Scientist: The target is mitochondrial 5-demethoxyubiquinone hydroxylase from fungi.

Target sequence: MVNSWQNMHLERKRHVLVDNIIRVDRAGELAANWIYSGQHAVLGSDVKMGSLIQNMWEQEKKHLSVMDKLQLQYRVRPTALSDVAKGVSFALGVSTALMGNEAAMACTEAVETVIGEHYDDQLKELESVTGDDEIEDLKRIIAEFRDDELEHLDTAVEHHSQRAPAHALLSAVIGKGCEVAIDLCKRV

Starting minibinder, our first template: GIKSKILSIALIFNILVLSVAKERLKNLYKKINDDDDDDDDDDEDDLFSFFRKLKKKDPKDRTPEEKKYVKMMTLFKIVLKASELLMKLLMNL

Structure prediction before any mutation:
Amino acid sequence: MVNSWQNMHLERKRHVLVDNIIRVDRAGELAANWIYSGQHAVLGSDVKMGSLIQNMWEQEKKHLSVMDKLQLQYRVRPTALSDVAKGVSFALGVSTALMGNEAAMACTEAVETVIGEHYDDQLKELESVTGDDEIEDLKRIIAEFRDDELEHLDTAVEHHSQRAPAHALLSAVIGKGCEVAIDLCKRV
Amino acid sequence: GIKSKILSIALIFNILVLSVAKERLKNLYKKINDDDDDDDDDDEDDLFSFFRKLKKKDPKDRTPEEKKYVKMMTLFKIVLKASELLMKLLMNL
Repeated sequence: MVNSWQNMHLERKRHVLVDNIIRVDRAGELAANWIYSGQHAVLGSDVKMGSLIQNMWEQEKKHLSVMDKLQLQYRVRPTALSDVAKGVSFALGVSTALMGNEAAMACTEAVETVIGEHYDDQLKELESVTGDDEIEDLKRIIAEFRDDELEHLDTAVEHHSQRAPAHALLSAVIGKGCEVAIDLCKRV
Repeated sequence: GIKSKILSIALIFNILVLSVAKERLKNLYKKINDDDDDDDDDDEDDLFSFFRKLKKKDPKDRTPEEKKYVKMMTLFKIVLKASELLMKLLMNL
């Protein structure tokens, strides 16, 4: 027989888990929006690349809209790093796009690889929570977002991300930067 | 140590990104100014000098290519500032 103290502890753990997921994932979707905004500022007038970037950016806008609603529904405080993330993400999008089409796609490839893995890790963490309709709804949202990000990853590779100047360096620095940013958002 | 390695990698990354971006801006500058014989080591000074010249013009008097140049140079300055701030941040860690 489970007493009221044990139930309160389990509910608190669940609340912290959901709160952390929404806070971190909203920050990630916000950063993605600003990366694509930066890429679009440089390449938006390019006939082929402009349309490609716009399509991926529109999908990230939908993701951010969902995360904004979840943030309000669960009363999740935004990360303290939101304004810094906007500026850094815009500069990353601009700088890689100024290097050319392949470097812009290498930026997308590196970011979406880390974000896809991040969403997979969250889904694994949520597998241990059963019989909760809110958790099941969150799982569906995260899985859909993961699949969309993996589609963006495939698109970047199809558009020659791996031909970017110093692709290995770009991938390593941008990928590690994303991992560090996610970790910081979990703490702040 | 490890901090020195991180700073070195960040510096090399910044130099690469800025160098490639500057070369693409140089090509746009040459297209507007119809200049094919420039081997000058002061290309960055020419880029910013022309940018300042165009900024003094009434925006209505800019050609479509000049409007693109002004936009790209504005974005390049943002990248330069972000690079500077990032390097300062990394040195303080």

All the structures and binding outcomes we discuss are computed predictions, not measurements.

The first mutant combines L75E and V79F. Binder L75 nestles against target A41, V42, F90 and V94, and V79 meets target V94 and S95. Is it predicted to bind worse than the template?

Colleague: Yes, far worse, and no reliable pose emerges. A charge among nonpolar residues could be responsible, as could crowding by the ring.

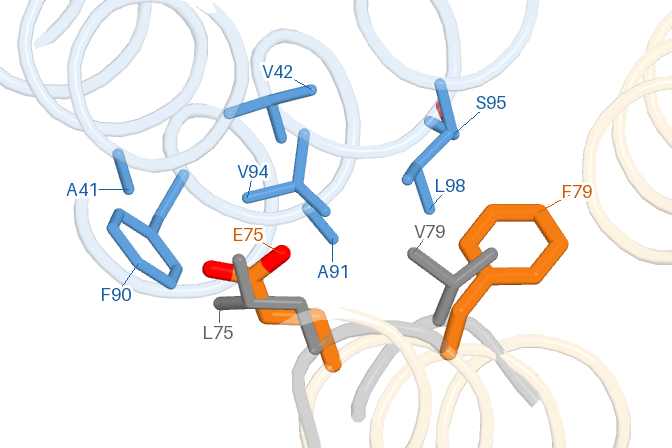
L75E and V79F laid onto the earlier pose near target A41, V42, F90 and V94, with old side chains gray, new ones orange and target residues blue. Here and below, any dashes link polar atoms that lie close in one sampled model; only those that persist from model to model count as bonds in the text.

Scientist: Binder K71 touches target A41 and hydrogen-bonds to its backbone, while F76 rests on target L98. How do K71R and F76D affect the computed favourability of binding?

Colleague: It drops steeply, leaving no trustworthy pose. I suspect aspartate is a poor neighbour for leucine, but the two substitutions aren't separated.

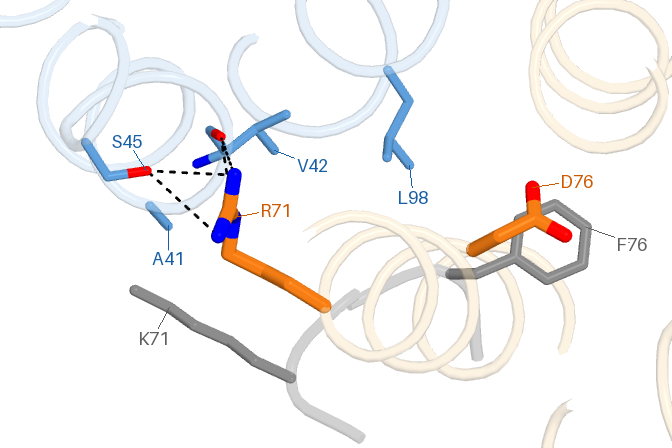
K71R and F76D with target A41, V42 and L98.

Scientist: In what direction, if any, does K71Q alone, at that A41 contact, move predicted binding?

Colleague: Downward. Glutamine keeps the hydrogen bond but loses the packing against target A41, so lysine's longer hydrocarbon stem may matter.

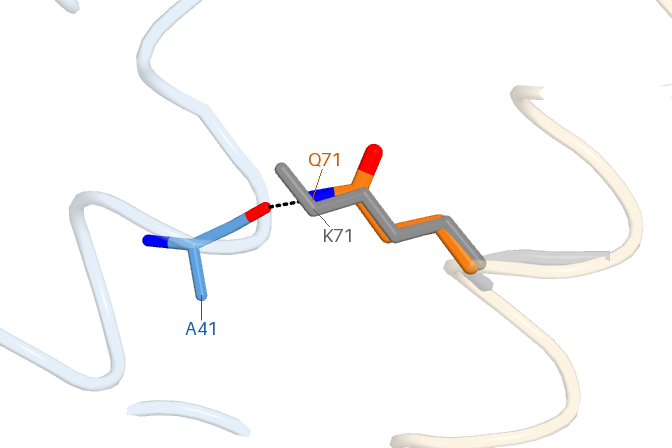
K71Q with target A41.

Scientist: Binder I9 only grazes target L169 and V173. Is I9H expected to bind worse?

Colleague: No, they're comparable. Histidine leans on target L169, as binder I12 now does, but the added contact brings no clear benefit. The template stays.

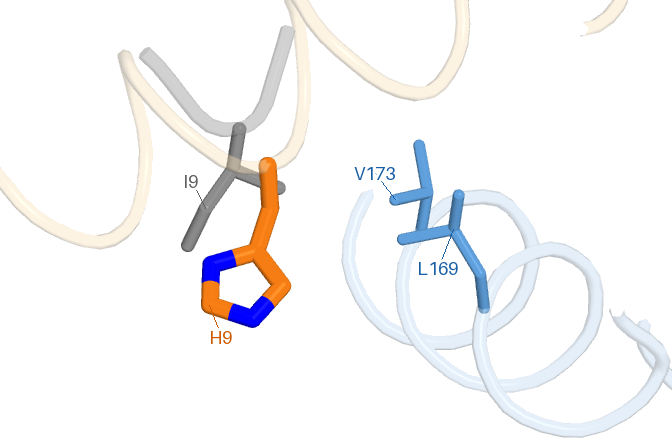
I9H with target L169 and V173.

Scientist: What do K71E and M72F do to predicted favourability? The lysine holds target A41, and the methionine touches target V42.

Colleague: It goes down. Binder E71 has no stable partner, and F72 meets target L98 instead. Binder F13 gains target L92, S95 and T96, but L75, F76 and V79 each lose a contact. The binder's third helix seems less well seated.

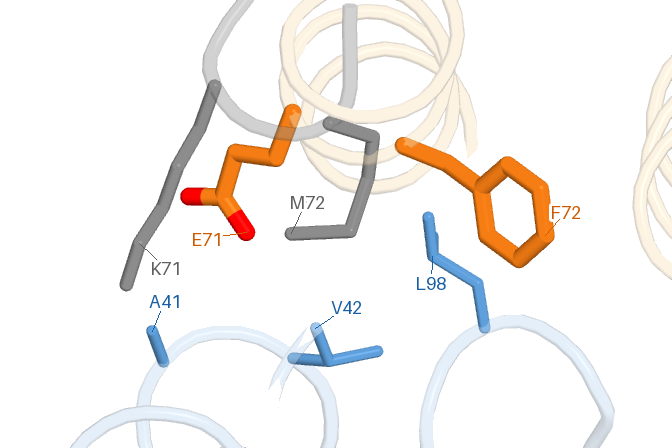
M72F and K71E with target A41, V42 and L98.

Scientist: K71W also replaces the lysine at target A41, and comes with I78N, where the isoleucine brushes target F90. Which way does modelled binding move?

Colleague: Sharply downward. Tryptophan lies against target V42 without the A41 hydrogen bond, and asparagine finds no lasting contact. Binder F13 makes those same gains, while M72, L75 and F76 lose contacts. The bulky ring may disturb its neighbours, though I78N could contribute.

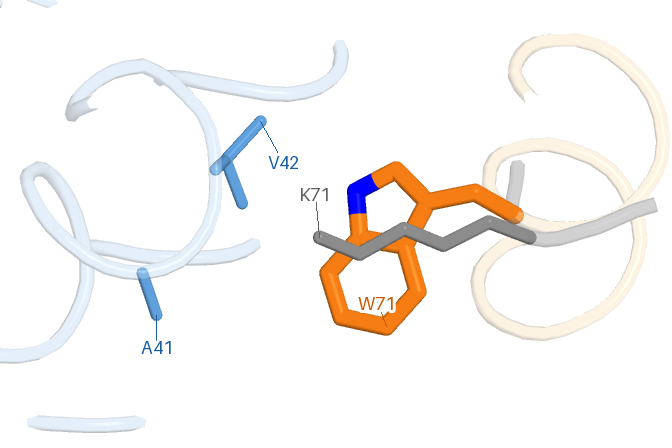
K71W with target A41 and V42, the old binder laid onto the new pose.

Scientist: L75V shortens the binder residue spanning target A41, V42, F90 and V94. Is the prediction worse?

Colleague: Yes, worse. Valine reaches only target V94 and L98. Binder F13 picks up target S95, but K71, M72 and F76 lose packing. Being hydrophobic apparently isn't enough here without leucine's reach.

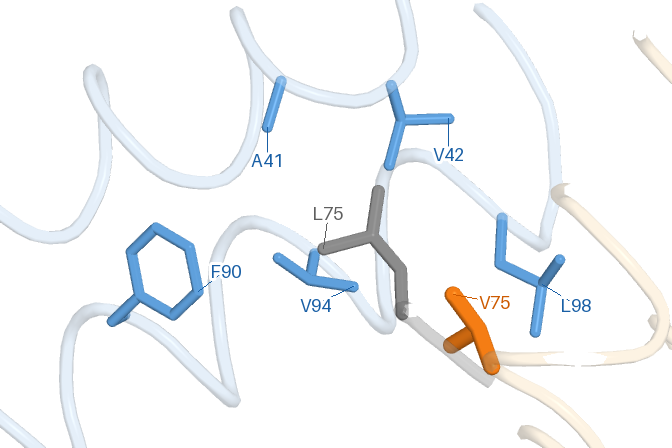
L75V with target A41, V42, F90, V94 and L98.

Scientist: Binder L16 sits against target A166. How does L16E affect computed favourability?

Colleague: It's essentially unaffected, so the template stays. Glutamate lies along target L169, and binder R24 loses its hydrogen bond to the target L98 backbone. Position 16 may be exposed enough to keep a charge in water.

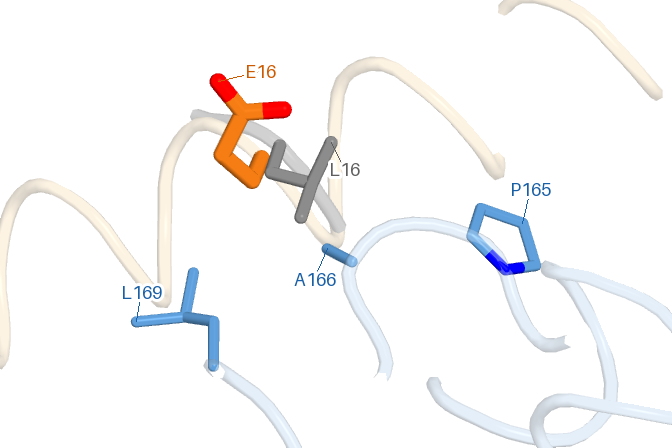
L16E with target P165, A166 and L169.

Scientist: Binder F13 covers target L169, L170 and V173, and F76 meets target L98. Where do F13L and F76L together take predicted binding?

Colleague: It stays about level, and neither is kept. Binder L13 retains only target V173, while L76 still meets L98. Binder K71 and M72 lose their contacts, but I2 reaches target V180 and L184, and I6 reaches V180, perhaps compensating.

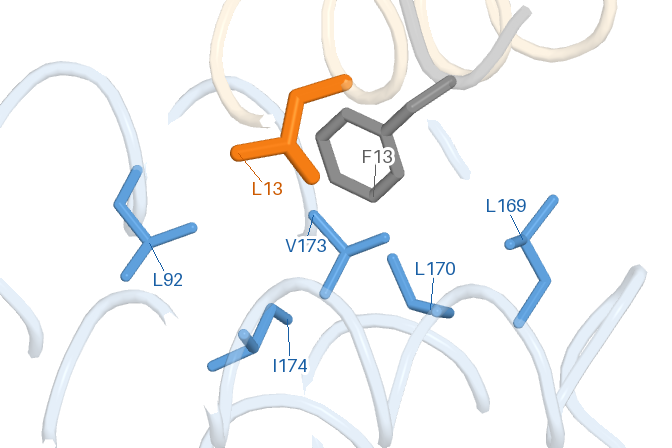
F13L with target L169, L170 and V173.

Scientist: Is F13L by itself, at that same three-residue patch, predicted to be worse than the template?

Colleague: Yes. Leucine touches all three target residues, so the list of partners doesn't explain it. The ring may simply cover them better, and F76L seems to offset its loss in the double mutant.

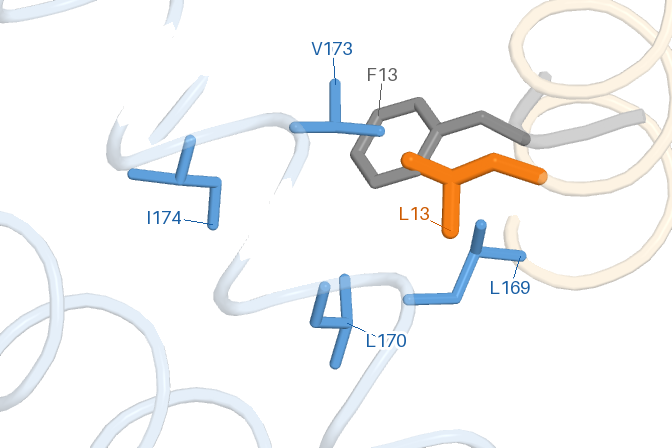
F13L with target L169, L170, V173 and I174.

Scientist: Binder I12 skims target L169, and L16 contacts target A166. What happens to modelled favourability with I12T and L16I?

Colleague: It goes up, and this mutant becomes the template. Binder T12 still skims target L169, I16 lightly touches A166 and L169, and R24 loses its hydrogen bond to L98. Those contacts don't account for the gain, and neither substitution can take sole credit.

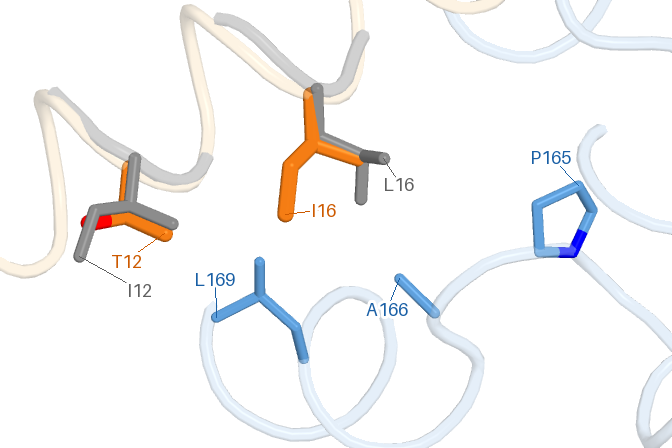
L16I and I12T with target P165, A166 and L169.

Scientist: Binder R24 now lies against target M99 and G100. In what direction does R24L move expected binding?

Colleague: Far downward, with no dependable pose. The target offers backbone groups where its helix ends, and leucine's side chain cannot hydrogen-bond to them, which may make it a poor fit.

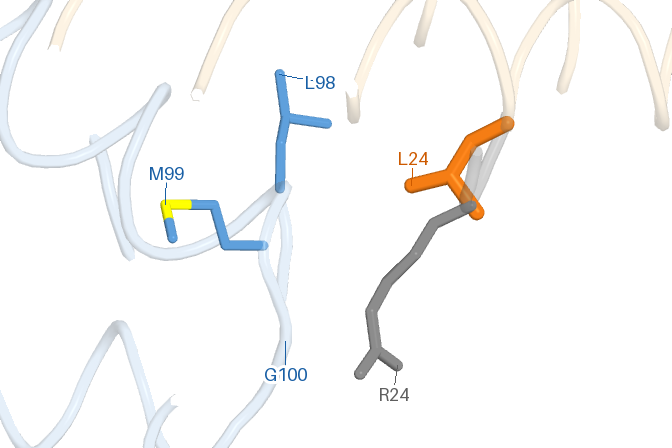
R24L with target L98, M99 and G100.

Scientist: R24N replaces that same arginine, here alongside V17D, where the valine contacts target S95 and M99. Is this mutant predicted to be worse?

Colleague: Yes, much worse. Asparagine hydrogen-bonds to the target L98 backbone, but aspartate has no steady partner. The pose shifts, and binder F13 loses target L169, L170 and V173. Burying a charge at 17 could be the trouble.

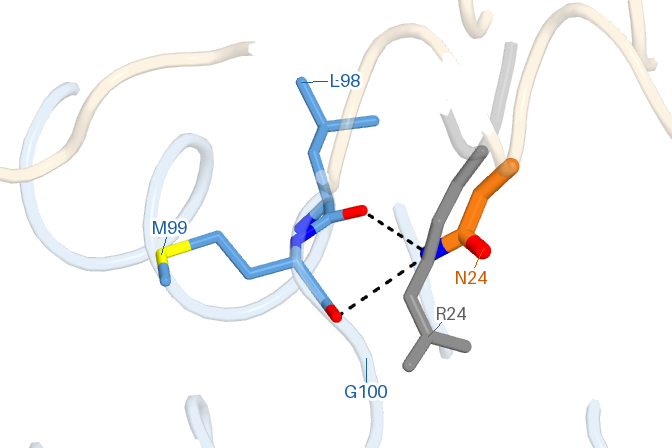
R24N with target L98, M99 and G100.

Scientist: And how does computed favourability respond to R24N with F13E? In this template, the phenylalanine touches target L169, L170, V173 and I174.

Colleague: It goes down. Asparagine bonds to the backbone of target L98 and M99. Glutamate keeps three partners and loses I174, but its charge probably sits badly on that greasy surface.

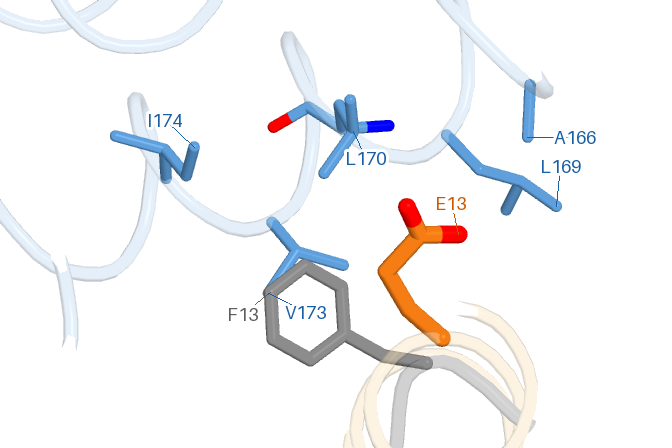
F13E with target L169, L170, V173 and I174.

Scientist: Which way does R24N alone, beside target M99 and G100, move predicted binding?

Colleague: Upward, making this the new template. Asparagine hydrogen-bonds to the backbone of target L98 and M99, and its short amide seems well matched to that helix end. This points to V17D and F13E as the liabilities in the two preceding mutants.

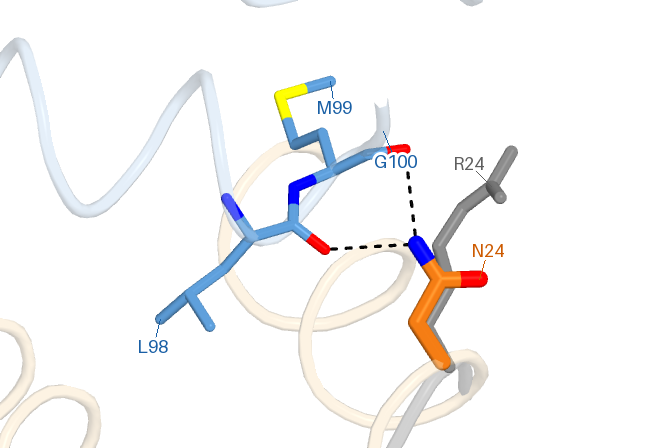
R24N with target L98, M99 and G100.

Scientist: Binder I2 has no consistent target contact, and I78 just brushes target F90. Are I2L and I78M expected to weaken binding?

Colleague: No, the mutant is comparable and isn't adopted. Leucine stays clear of the target. Methionine settles against target F90, but that peripheral contact seems to add little.

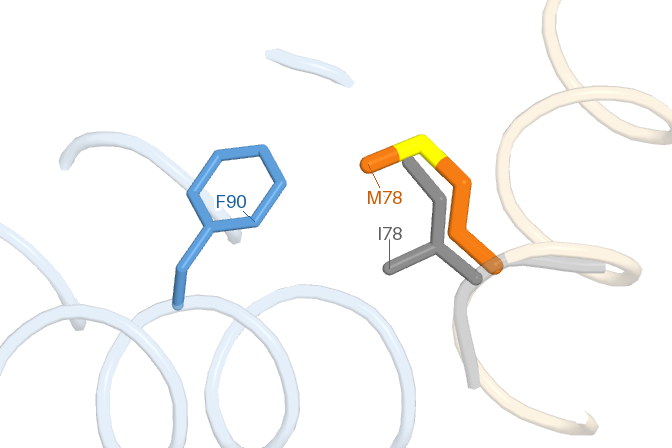
I78M with target F90.

Scientist: Binder M72 touches target V42, while M91 has no regular partner. How do M72Y and M91K affect predicted favourability?

Colleague: It falls. Tyrosine hydrogen-bonds to the target V42 backbone and contacts V42 and L98, while K91 stays free. Binder I6 gains target V180, and I9 gains K176 and G177. However, binder K71 loses target A41 entirely and F13 loses L169. The ring may unsettle the existing fit, though it isn't tested alone.

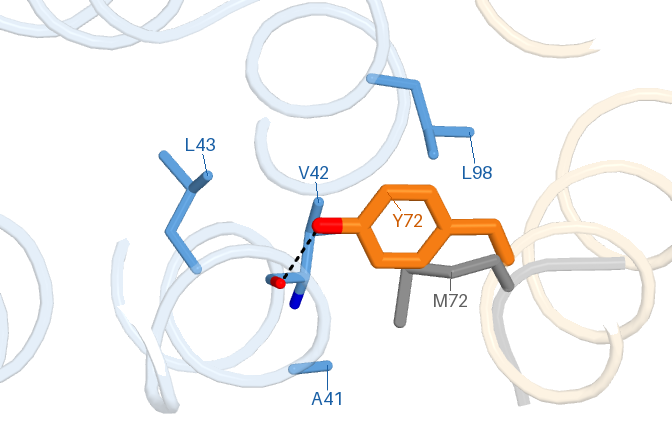
M72Y with target A41, V42, L43 and L98.

Scientist: Neither binder I2 nor E44 steadily touches the target. Do I2L and E44L move modelled binding either way?

Colleague: It stays about where it is, probably because neither leucine engages the target. The template stands.

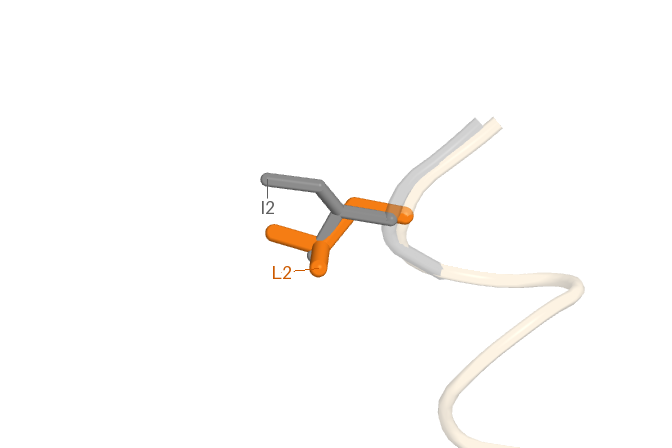
I2L, with no target residue close enough to be drawn.

Scientist: Which design comes out best overall?

Colleague: The one carrying I12T, L16I and R24N. It is predicted to bind far better than the start, with a confidently modelled interface.

Final sequence: GIKSKILSIALTFNIIVLSVAKENLKNLYKKINDDDDDDDDDDEDDLFSFFRKLKKKDPKDRTPEEKKYVKMMTLFKIVLKASELLMKLLMNL

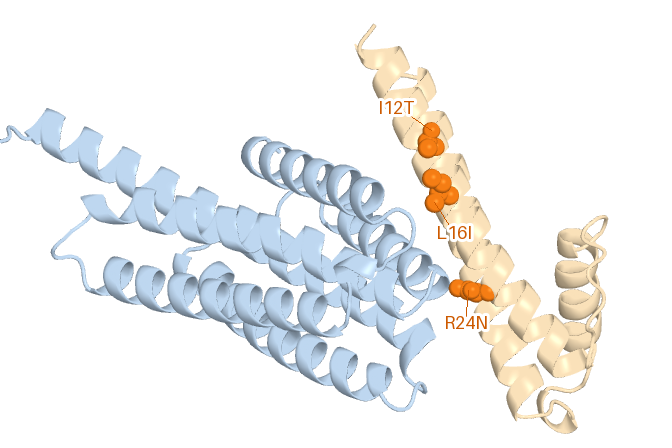
The final complex, with the target pale blue, the binder pale orange and side chains that differ from the start as orange spheres.

Scientist: So what does this target want from a binder?

Colleague: The predictions favour two largely hydrophobic helix faces, each with a polar link to the target's backbone.

On the binder's first helix, they favour phenylalanine at 13 over target L169, L170, V173 and I174, and valine at 17 against target S95 and M99. Binder V20 and A21 add contacts around target L98 and M99, though neither is varied. Asparagine at 24 supplies hydrogen bonds to the backbone of those two residues. Binder T12 and I16 help as a pair, for unclear reasons.

On the third helix, they favour lysine at 71 for both bonding and packing with target A41, and leucine at 75 to span target A41, V42, F90 and V94. Binder M72, F76 and V79 complete the nonpolar face against target V42, L98, V94 and S95.

The predictions argue against acidic residues at binder positions 13 and 17, leucine at 24, and shortening L75. Acids at 75 and 76 and rings at 71, 72 and 79 also look risky, although they appear only in double mutants. Extra contacts at the margins bring little, and seem a poor trade for the central ones.